# Reshaping a nanobody against a bacterial RNA ligase domain-containing protein

The target is a bacterial RNA ligase domain-containing protein, or possibly one domain of it: MVFNRKIVEQYLAIVGDENPIHEYIVPGQLIVEKVFSMMDDQWASYKVKYVQTTDINELIDFEVVENERIIVSNKVNGVKLVIIRN

The starting binder is a nanobody (VHH): QVQLVESGGGSVQAGGSLRLSCAASGTILSLNGVGWFRQAPGKEREGVAALLPAADLTYYADSVKGRFTVSLDNAKNTVYLQMNSLKPEDTALYYCAASKRYNKEKLLPENYEYWGQGTQVTVSA

Predicted complex (target, then binder):
């Protein structure tokens, strides 16, 4: 999955976030929402561990592990965030 | 530029225990995958145990499950392999390895870019 500038700008307008860092950096909440939108099972309770930032246009993917963790990563530079089921 | 130094190898009798240590330079152990691998004479290098610290997940080869435990000390930037109930078949040169990349297969040597020089473990009958 990839988040281009248009997608990020649309999200920022909806949530009312004017932080200028998101000119270059994908909001972590947007990534989490996209991951759950791509899943058949959405978790009612979870927490997110942020490991490193994700750039606009960066190619990322996710892996669900034992239905208890979702690992979002870039193949080249590693883990971006981890979603942990409560 | 990740440097890995293994220690704790030695000779023990079957049924004994050893604890291997892997000290790393930098912060790779806190962010990226770390694995223990072993190679016996005349055999290919094989995955033993791996740790994904960011997700708090561990992975084990079937041959060591229940006997070996991998763990991380973030303060010391060190990964441990506790080896209990050792068997002669565990005799090998043990390597610590680390990766900056993400791969689903955690016990494949080709998925790791950084390697220590190894520490010998010898288990006598």
């Amino acid at each position: 999955m990839v988040f281009n500038r248009k997608i990020v700008e649309q999200y920022l307008a909806i949530v009312g976030d004017e932080n200028p860092i998101h000119e270059y950096i994908v909001p972590g909440q947007l990534i989490v929402e996209k991951v759950f939108s791509m899943m058949d099972d959405q978790w009612a309770s979870y927490k997110v561990k942020y490991v490193q930032t994700t750039d606009i246009n960066e190619l990322i993917d996710f892996e669900v592990v034992e239905n208890e963790r979702i690992i979002v990563s870039n193949k080249v530079n590693g883990v971006k965030l981890v979603i942990i089921r409560n | 530029q990740v440097q890995l130094v293994e220690s704790g190898g030695g000779s023990v009798q079957a049924g004994g225990s050893l604890r291997l240590s892997c000290a790393a330079s930098g912060t790779i152990l806190s962010l990226n995958g770390v694995g223990w691998f072993r190679q016996a004479p005349g055999k290919e290098r094989e995955g033993v145990a791996a740790l994904l610290p960011a997700a708090d997940l561990t992975y084990y080869a079937d041959s060591v499950k229940g006997r070996f435990t991998v763990s991380l000390d973030n303060a010391k930037n060190t990964v441990y392999l506790q080896m209990n109930s050792l068997k002669p078949e565990d005799t090998a040169l043990y390597y610590c390895a680390a990766s900056k990349r993400y791969n689903k297969e955690k016990l494949l040597p080709e998925n790791y870019e950084y390697w220590g020089q190894g520490t010998q473990v010898t288990v006598s009958a």

Residues are numbered sequentially along each chain, with no antibody numbering scheme. All structures and outcomes here are computed, and no experiment backs the judgments about binding.

The target's strands present an acidic patch at Asp61 and Glu63, near Ser73, and a largely nonpolar surface formed by Val65, Ile71 and the stem of Arg69. Its loops supply Val51, Gln52, Glu66 and the stretch from Lys75 to Val79.

The nanobody initially engages through its CDR2 and CDR3 loops. Each variant is made from the best design so far, called the template, and compared with it.

## K100I

What happens when Lys100 in the binder's CDR3 becomes isoleucine?

Result: The predicted effect is neutral. Both side chains only graze target Val76, Asn77 and Gly78, so their chemistry probably counts for little in this pose. The template keeps lysine.

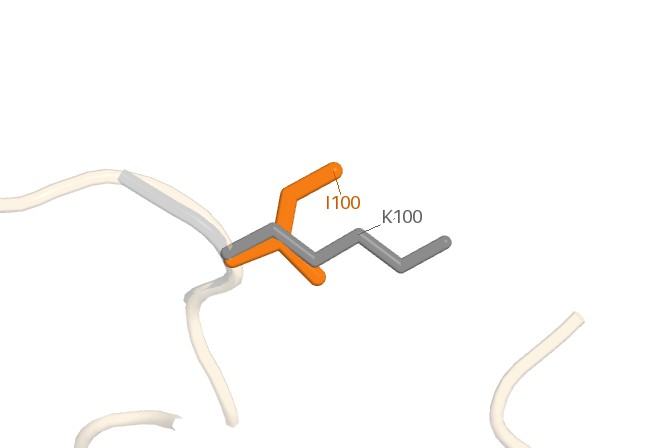
K100I, with no target residue near enough to draw; close-ups show the old side chain in gray, the new in orange and target residues in blue. Only one of the repeated predictions is pictured each time, with dashes for its possible hydrogen bonds; the description keeps to bonds found in a majority of the models.

## K106G

How does the binder fare with glycine in place of CDR3 Lys106?

Result: Predicted binding is much weaker. The lysine makes only glancing contact with target Glu63, yet the variant has no reliable pose. That contact alone does not explain the loss, though removing a positive charge near an acid or loosening the loop could contribute. Lys106 stays.

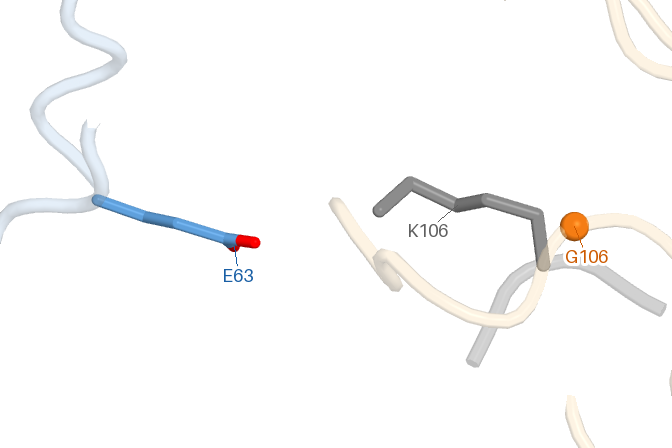
K106G beside target Glu63.

## Y102H

What follows from exchanging one ring for another at CDR3 position 102?

Result: Histidine comes out ahead in the prediction, and Y102H enters the template. Tyrosine hydrogen-bonds to target Glu63, rests against Ile71, Ser73 and Val79, and pairs its backbone with that of Lys75. Histidine hydrogen-bonds to target Glu63, Ser73 and the Asp61 backbone, while nestling against Asp61, Phe62, Glu63 and Ile71. A compact ring that can both donate and accept hydrogen bonds seems to suit this polar patch.

The pose also shifts. Binder Ser30 gains a backbone hydrogen bond with target Val79, binder Tyr59 bonds to target Glu66, and binder Ala55 settles against target Arg69. In exchange, binder Ala54, Ala55 and Lys104 lose their packing with target Val79, Val82 and Glu63, respectively. The benefit may therefore be spread across the interface.

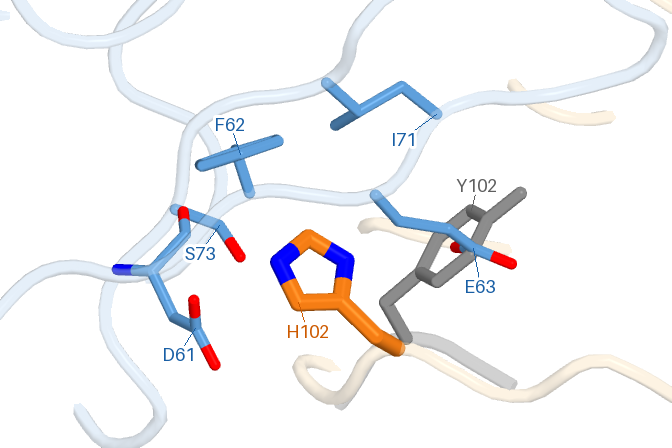
Y102H, with the old binder laid onto the new pose, among target Asp61, Phe62, Glu63, Ile71 and Ser73.

## R101Y

Next door in CDR3, how does tyrosine compare with Arg101?

Result: It is strongly disfavored by the calculation. Arginine has no consistent partner in the shifted pose, whereas tyrosine lies against target Lys75 and Val76. The contacts leave the loss unexplained, a reminder that touching more of the target need not help. Arginine is retained.

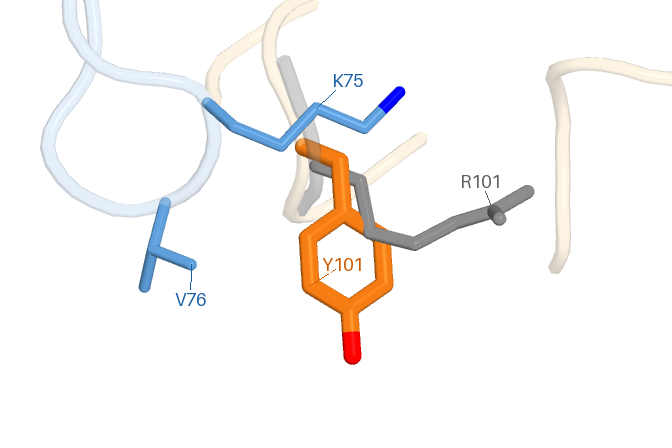
R101Y near target Lys75 and Val76, with the old binder superimposed on the new pose.

## A55K

What does a long, charged lysine do in place of CDR2 Ala55?

Result: The predicted effect is strongly negative. Alanine fits against target Arg69 and Ile71, and its backbone hydrogen-bonds to Arg69. With lysine, the binder cannot be placed with confidence. Crowding is a plausible cause, perhaps compounded by repulsion from the arginine. The template is unchanged.

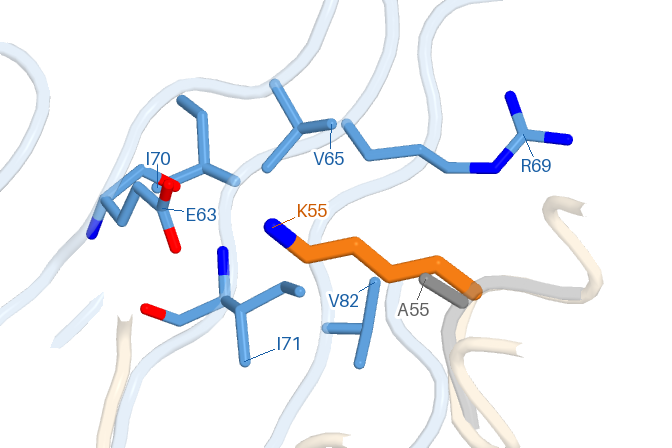
A55K laid onto the earlier pose, near target Glu63, Val65, Arg69, Ile71 and Val82.

## L57V

Does it matter if CDR2 Leu57 is shortened to valine?

Result: The change is predicted to impair binding. Leucine presses against target Val65 and Arg69, while valine only brushes these and Ile71, apparently lacking the reach.

The binder also moves. Its Asn32 now meets target Gly78 and bonds to the Val79 backbone, and its Ala54 meets target Val51. However, the hydrogen bonds from binder Ser30 and Tyr59 disappear, as does the packing of Ala55 with target Arg69. Leu57 stays.

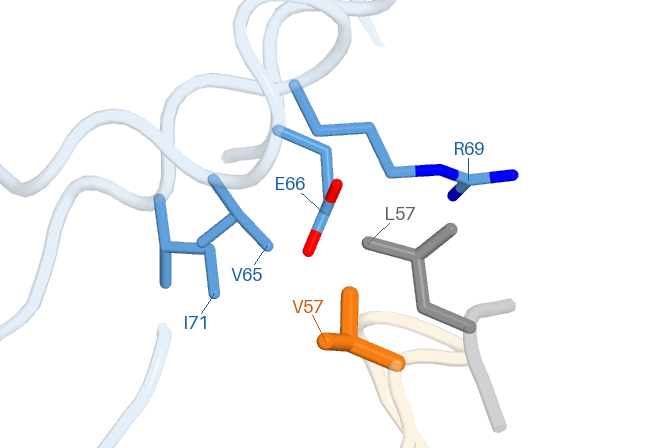
L57V with target Val65, Glu66, Arg69 and Ile71.

## S30D

In CDR1, what comes of turning Ser30 into aspartate?

Result: The variant falls far behind in the prediction and is set aside. Serine shares a backbone hydrogen bond with target Val79, and aspartate leaves no dependable pose. A backbone bond needs no particular side chain, so the trouble may lie in bringing a negative charge near the target's valines.

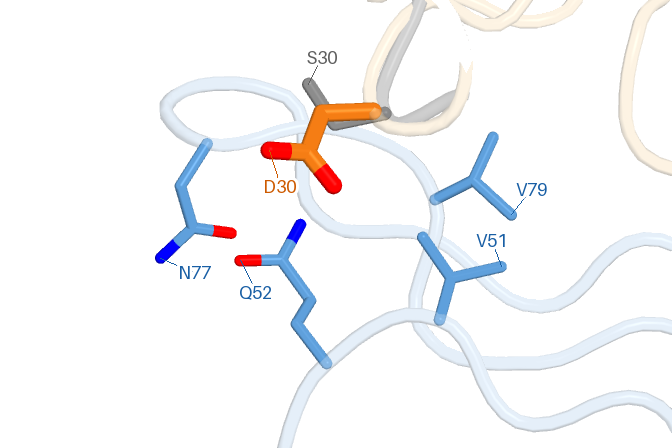
S30D laid onto the earlier pose, beside target Val51, Gln52, Asn77 and Val79.

## L29K

How is lysine received at the neighboring CDR1 position, Leu29?

Result: Predicted binding weakens sharply. Leucine merely skims target Lys49, Val51 and Val79, but the variant finds no convincing placement. Such light contacts do not account for the loss; leucine may help shape its own loop. It remains in the template.

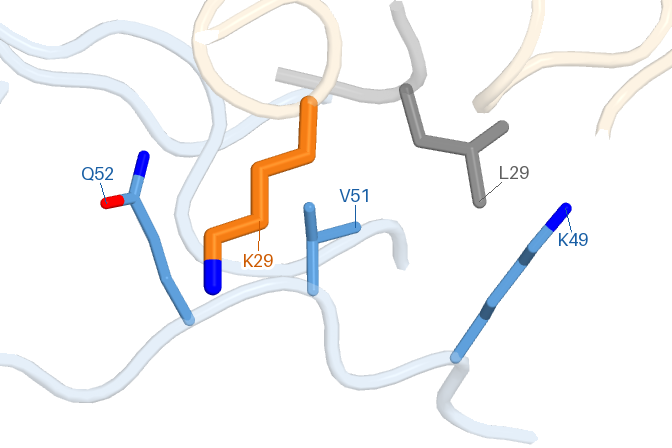
L29K overlaid on the earlier pose, with target Lys49, Val51 and Gln52.

## A55L

Back in CDR2, what if Ala55 becomes an uncharged leucine?

Result: The calculation heavily disfavors it. Alanine's snug fit against target Arg69 and Ile71 gives way to an uncertain pose. Since lysine and leucine both fare badly, size is a likelier shared cause than charge. Alanine is kept.

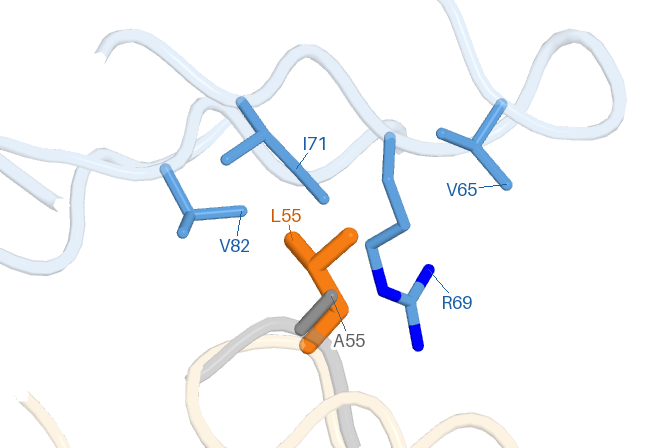
A55L laid onto the earlier pose, among target Val65, Arg69, Ile71 and Val82.

## L29V

How does valine, smaller but still hydrophobic, compare with the binder's Leu29?

Result: It comes out far behind in the prediction. Leucine sits at the fringe of target Lys49, Val51 and Val79, and with valine no trustworthy pose emerges. Hydrophobicity alone seems insufficient, so length or branching may matter. Leu29 stays.

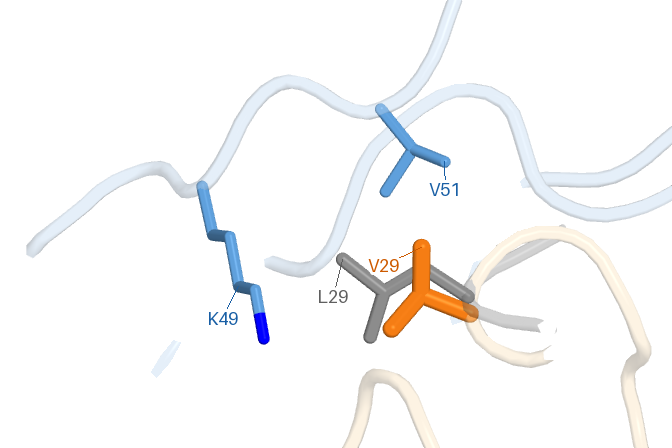
L29V near target Lys49 and Val51.

## H102M

What happens when flexible methionine replaces the binder's His102?

Result: The change is predicted to impair binding severely. Histidine hydrogen-bonds to target Glu63, Ser73 and the Asp61 backbone, whereas the methionine variant has no well-defined pose. Its side chain is a poor hydrogen-bond partner and probably cannot satisfy this patch. The template keeps histidine.

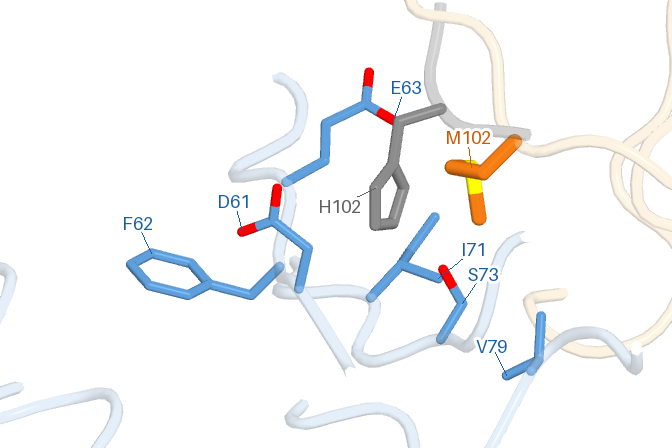
H102M with target Asp61, Phe62, Glu63, Ile71, Ser73 and Val79.

## K100I with His102

What does K100I do in a template that carries Y102H?

Result: The predicted effect is positive, and the template becomes K100I/Y102H. Here Lys100 hydrogen-bonds to the backbone of target Val76 and lies against Asn77 and Gly78. Isoleucine trades these contacts for packing with target Lys75 and Val76, whose hydrocarbon portions plausibly suit it. The same change is neutral in the starting design, which suggests that the shifted pose brings this position close enough to matter.

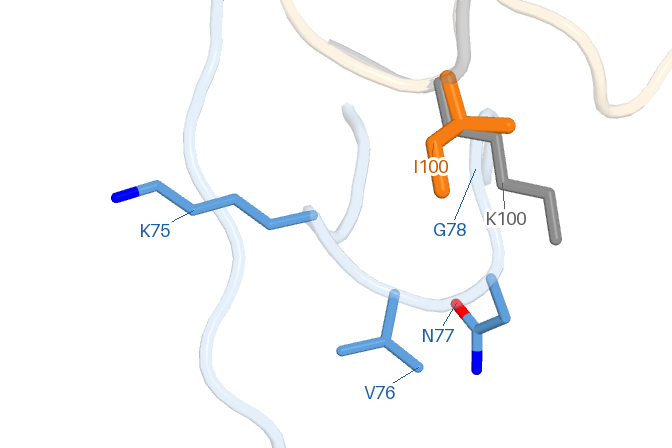
K100I beside target Lys75, Val76, Asn77 and Gly78.

## Y59R

Which serves better at CDR2 position 59, tyrosine or arginine?

Result: Predicted binding is weaker with arginine, so Tyr59 stays. Tyrosine both hydrogen-bonds to target Glu66 and leans against it, while arginine forms a salt bridge with it. The charge pair may not repay the lost ring packing and the cost of shedding water.

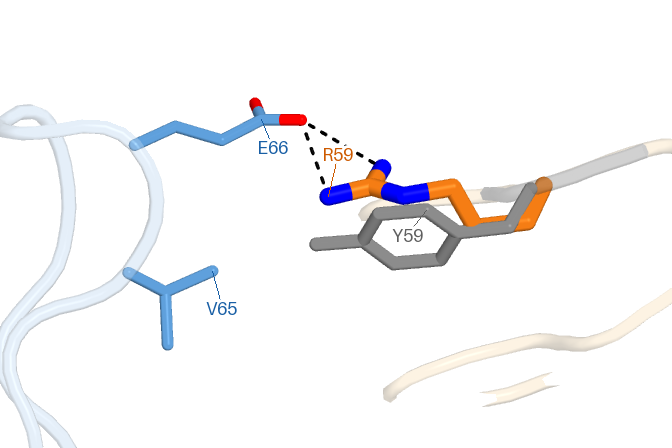
Y59R with target Val65 and Glu66.

## L29Q

What about glutamine, polar but neutral, for the binder's Leu29?

Result: The predicted effect is large and negative. Glutamine gains a hydrogen bond to target Lys49, which leucine hardly reaches, so the contacts do not explain the outcome. With lysine, valine and glutamine all disfavored, a role for leucine's particular shape in supporting CDR1 looks plausible. The template is unchanged.

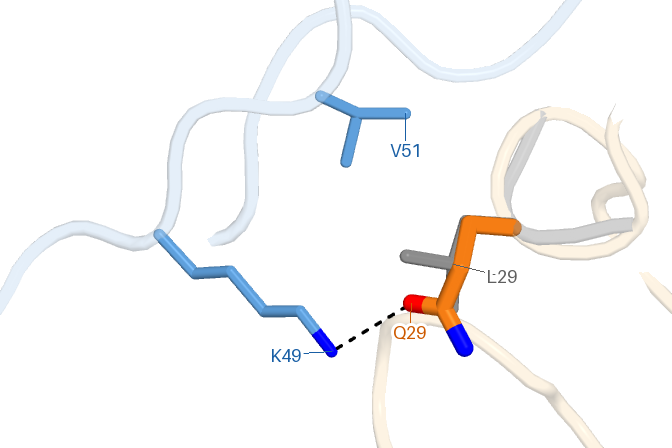
L29Q beside target Lys49 and Val51.

## S30Y

How does CDR1 respond when Ser30 becomes tyrosine?

Result: The change is predicted to improve binding and is carried forward. The backbone hydrogen bond with target Val79 persists, and the new side chain lies against target Val51 and Gln52. Unlike aspartate, tyrosine offers a broad, uncharged face, which probably suits this loop surface.

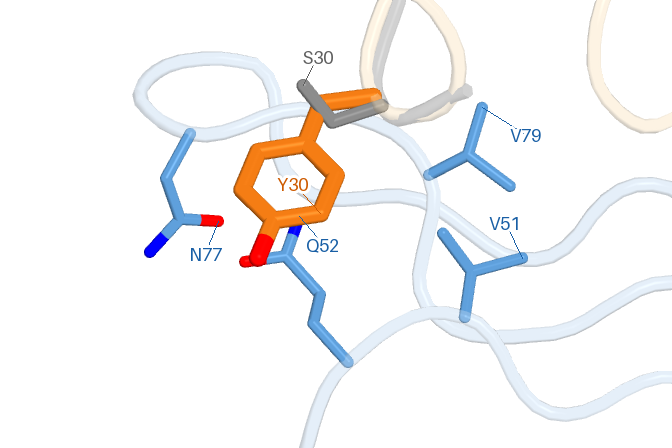
S30Y among target Val51, Gln52, Asn77 and Val79.

## H102K

What does a positively charged lysine do in place of the binder's His102?

Result: The two come out about level in the prediction, and histidine stays. Histidine hydrogen-bonds to target Glu63 and Ser73 and contacts Asp61, Phe62 and Ile71. Lysine instead makes a salt bridge with target Asp61, bonds to the Phe62 backbone and runs along Glu63. Taken with methionine's result, this suggests that polar bonding matters more here than a ring.

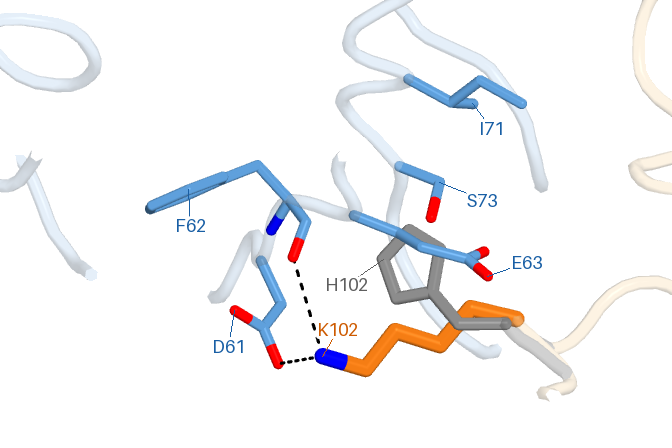
H102K with target Asp61, Phe62, Glu63, Ile71 and Ser73.

## S30Y/K100I/Y102H

The best design overall carries S30Y/K100I/Y102H: QVQLVESGGGSVQAGGSLRLSCAASGTILYLNGVGWFRQAPGKEREGVAALLPAADLTYYADSVKGRFTVSLDNAKNTVYLQMNSLKPEDTALYYCAASIRHNKEKLLPENYEYWGQGTQVTVSA

It comes out far ahead of the start in the prediction, with a confidently modelled interface.

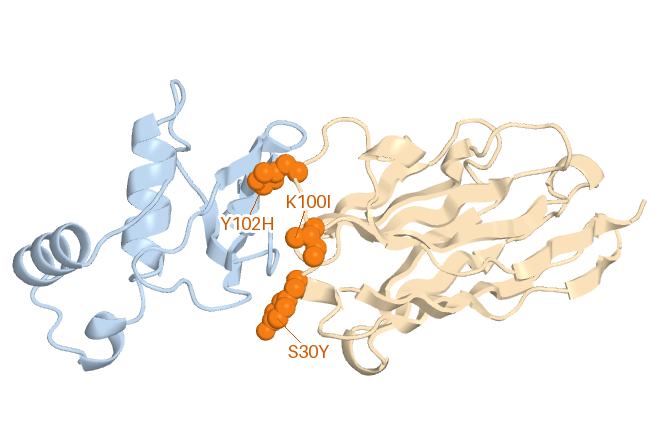
The final complex, with the target in pale blue, the binder in pale orange and the side chains changed by S30Y/K100I/Y102H as orange spheres.

## What does this target want from a binder?

At the target's acidic patch, the predictions favor polar partners. Binder His102 bonds to target Glu63 and Ser73, with lysine a comparable alternative, and binder Lys106 ends up in a salt bridge with Glu63.

In CDR2, they favor a small Ala55, a leucine at 57 that reaches target Val65 and Arg69, and Tyr59 against target Glu66. The backbones of binder Ala54 and Ala55 bond to target Lys49 and Arg69, respectively. Along the target's loops, uncharged packing is preferred: binder Tyr30 covers target Val51 and Gln52, and binder Ile100 meets target Lys75 once His102 is present.

The calculations argue against bulk at binder position 55, valine at 57, arginine at 59, aspartate at 30 and methionine at 102. They also counsel care with Leu29, Arg101 and Lys106, where every replacement tried is costly even though the original residue has little contact with the target when changed.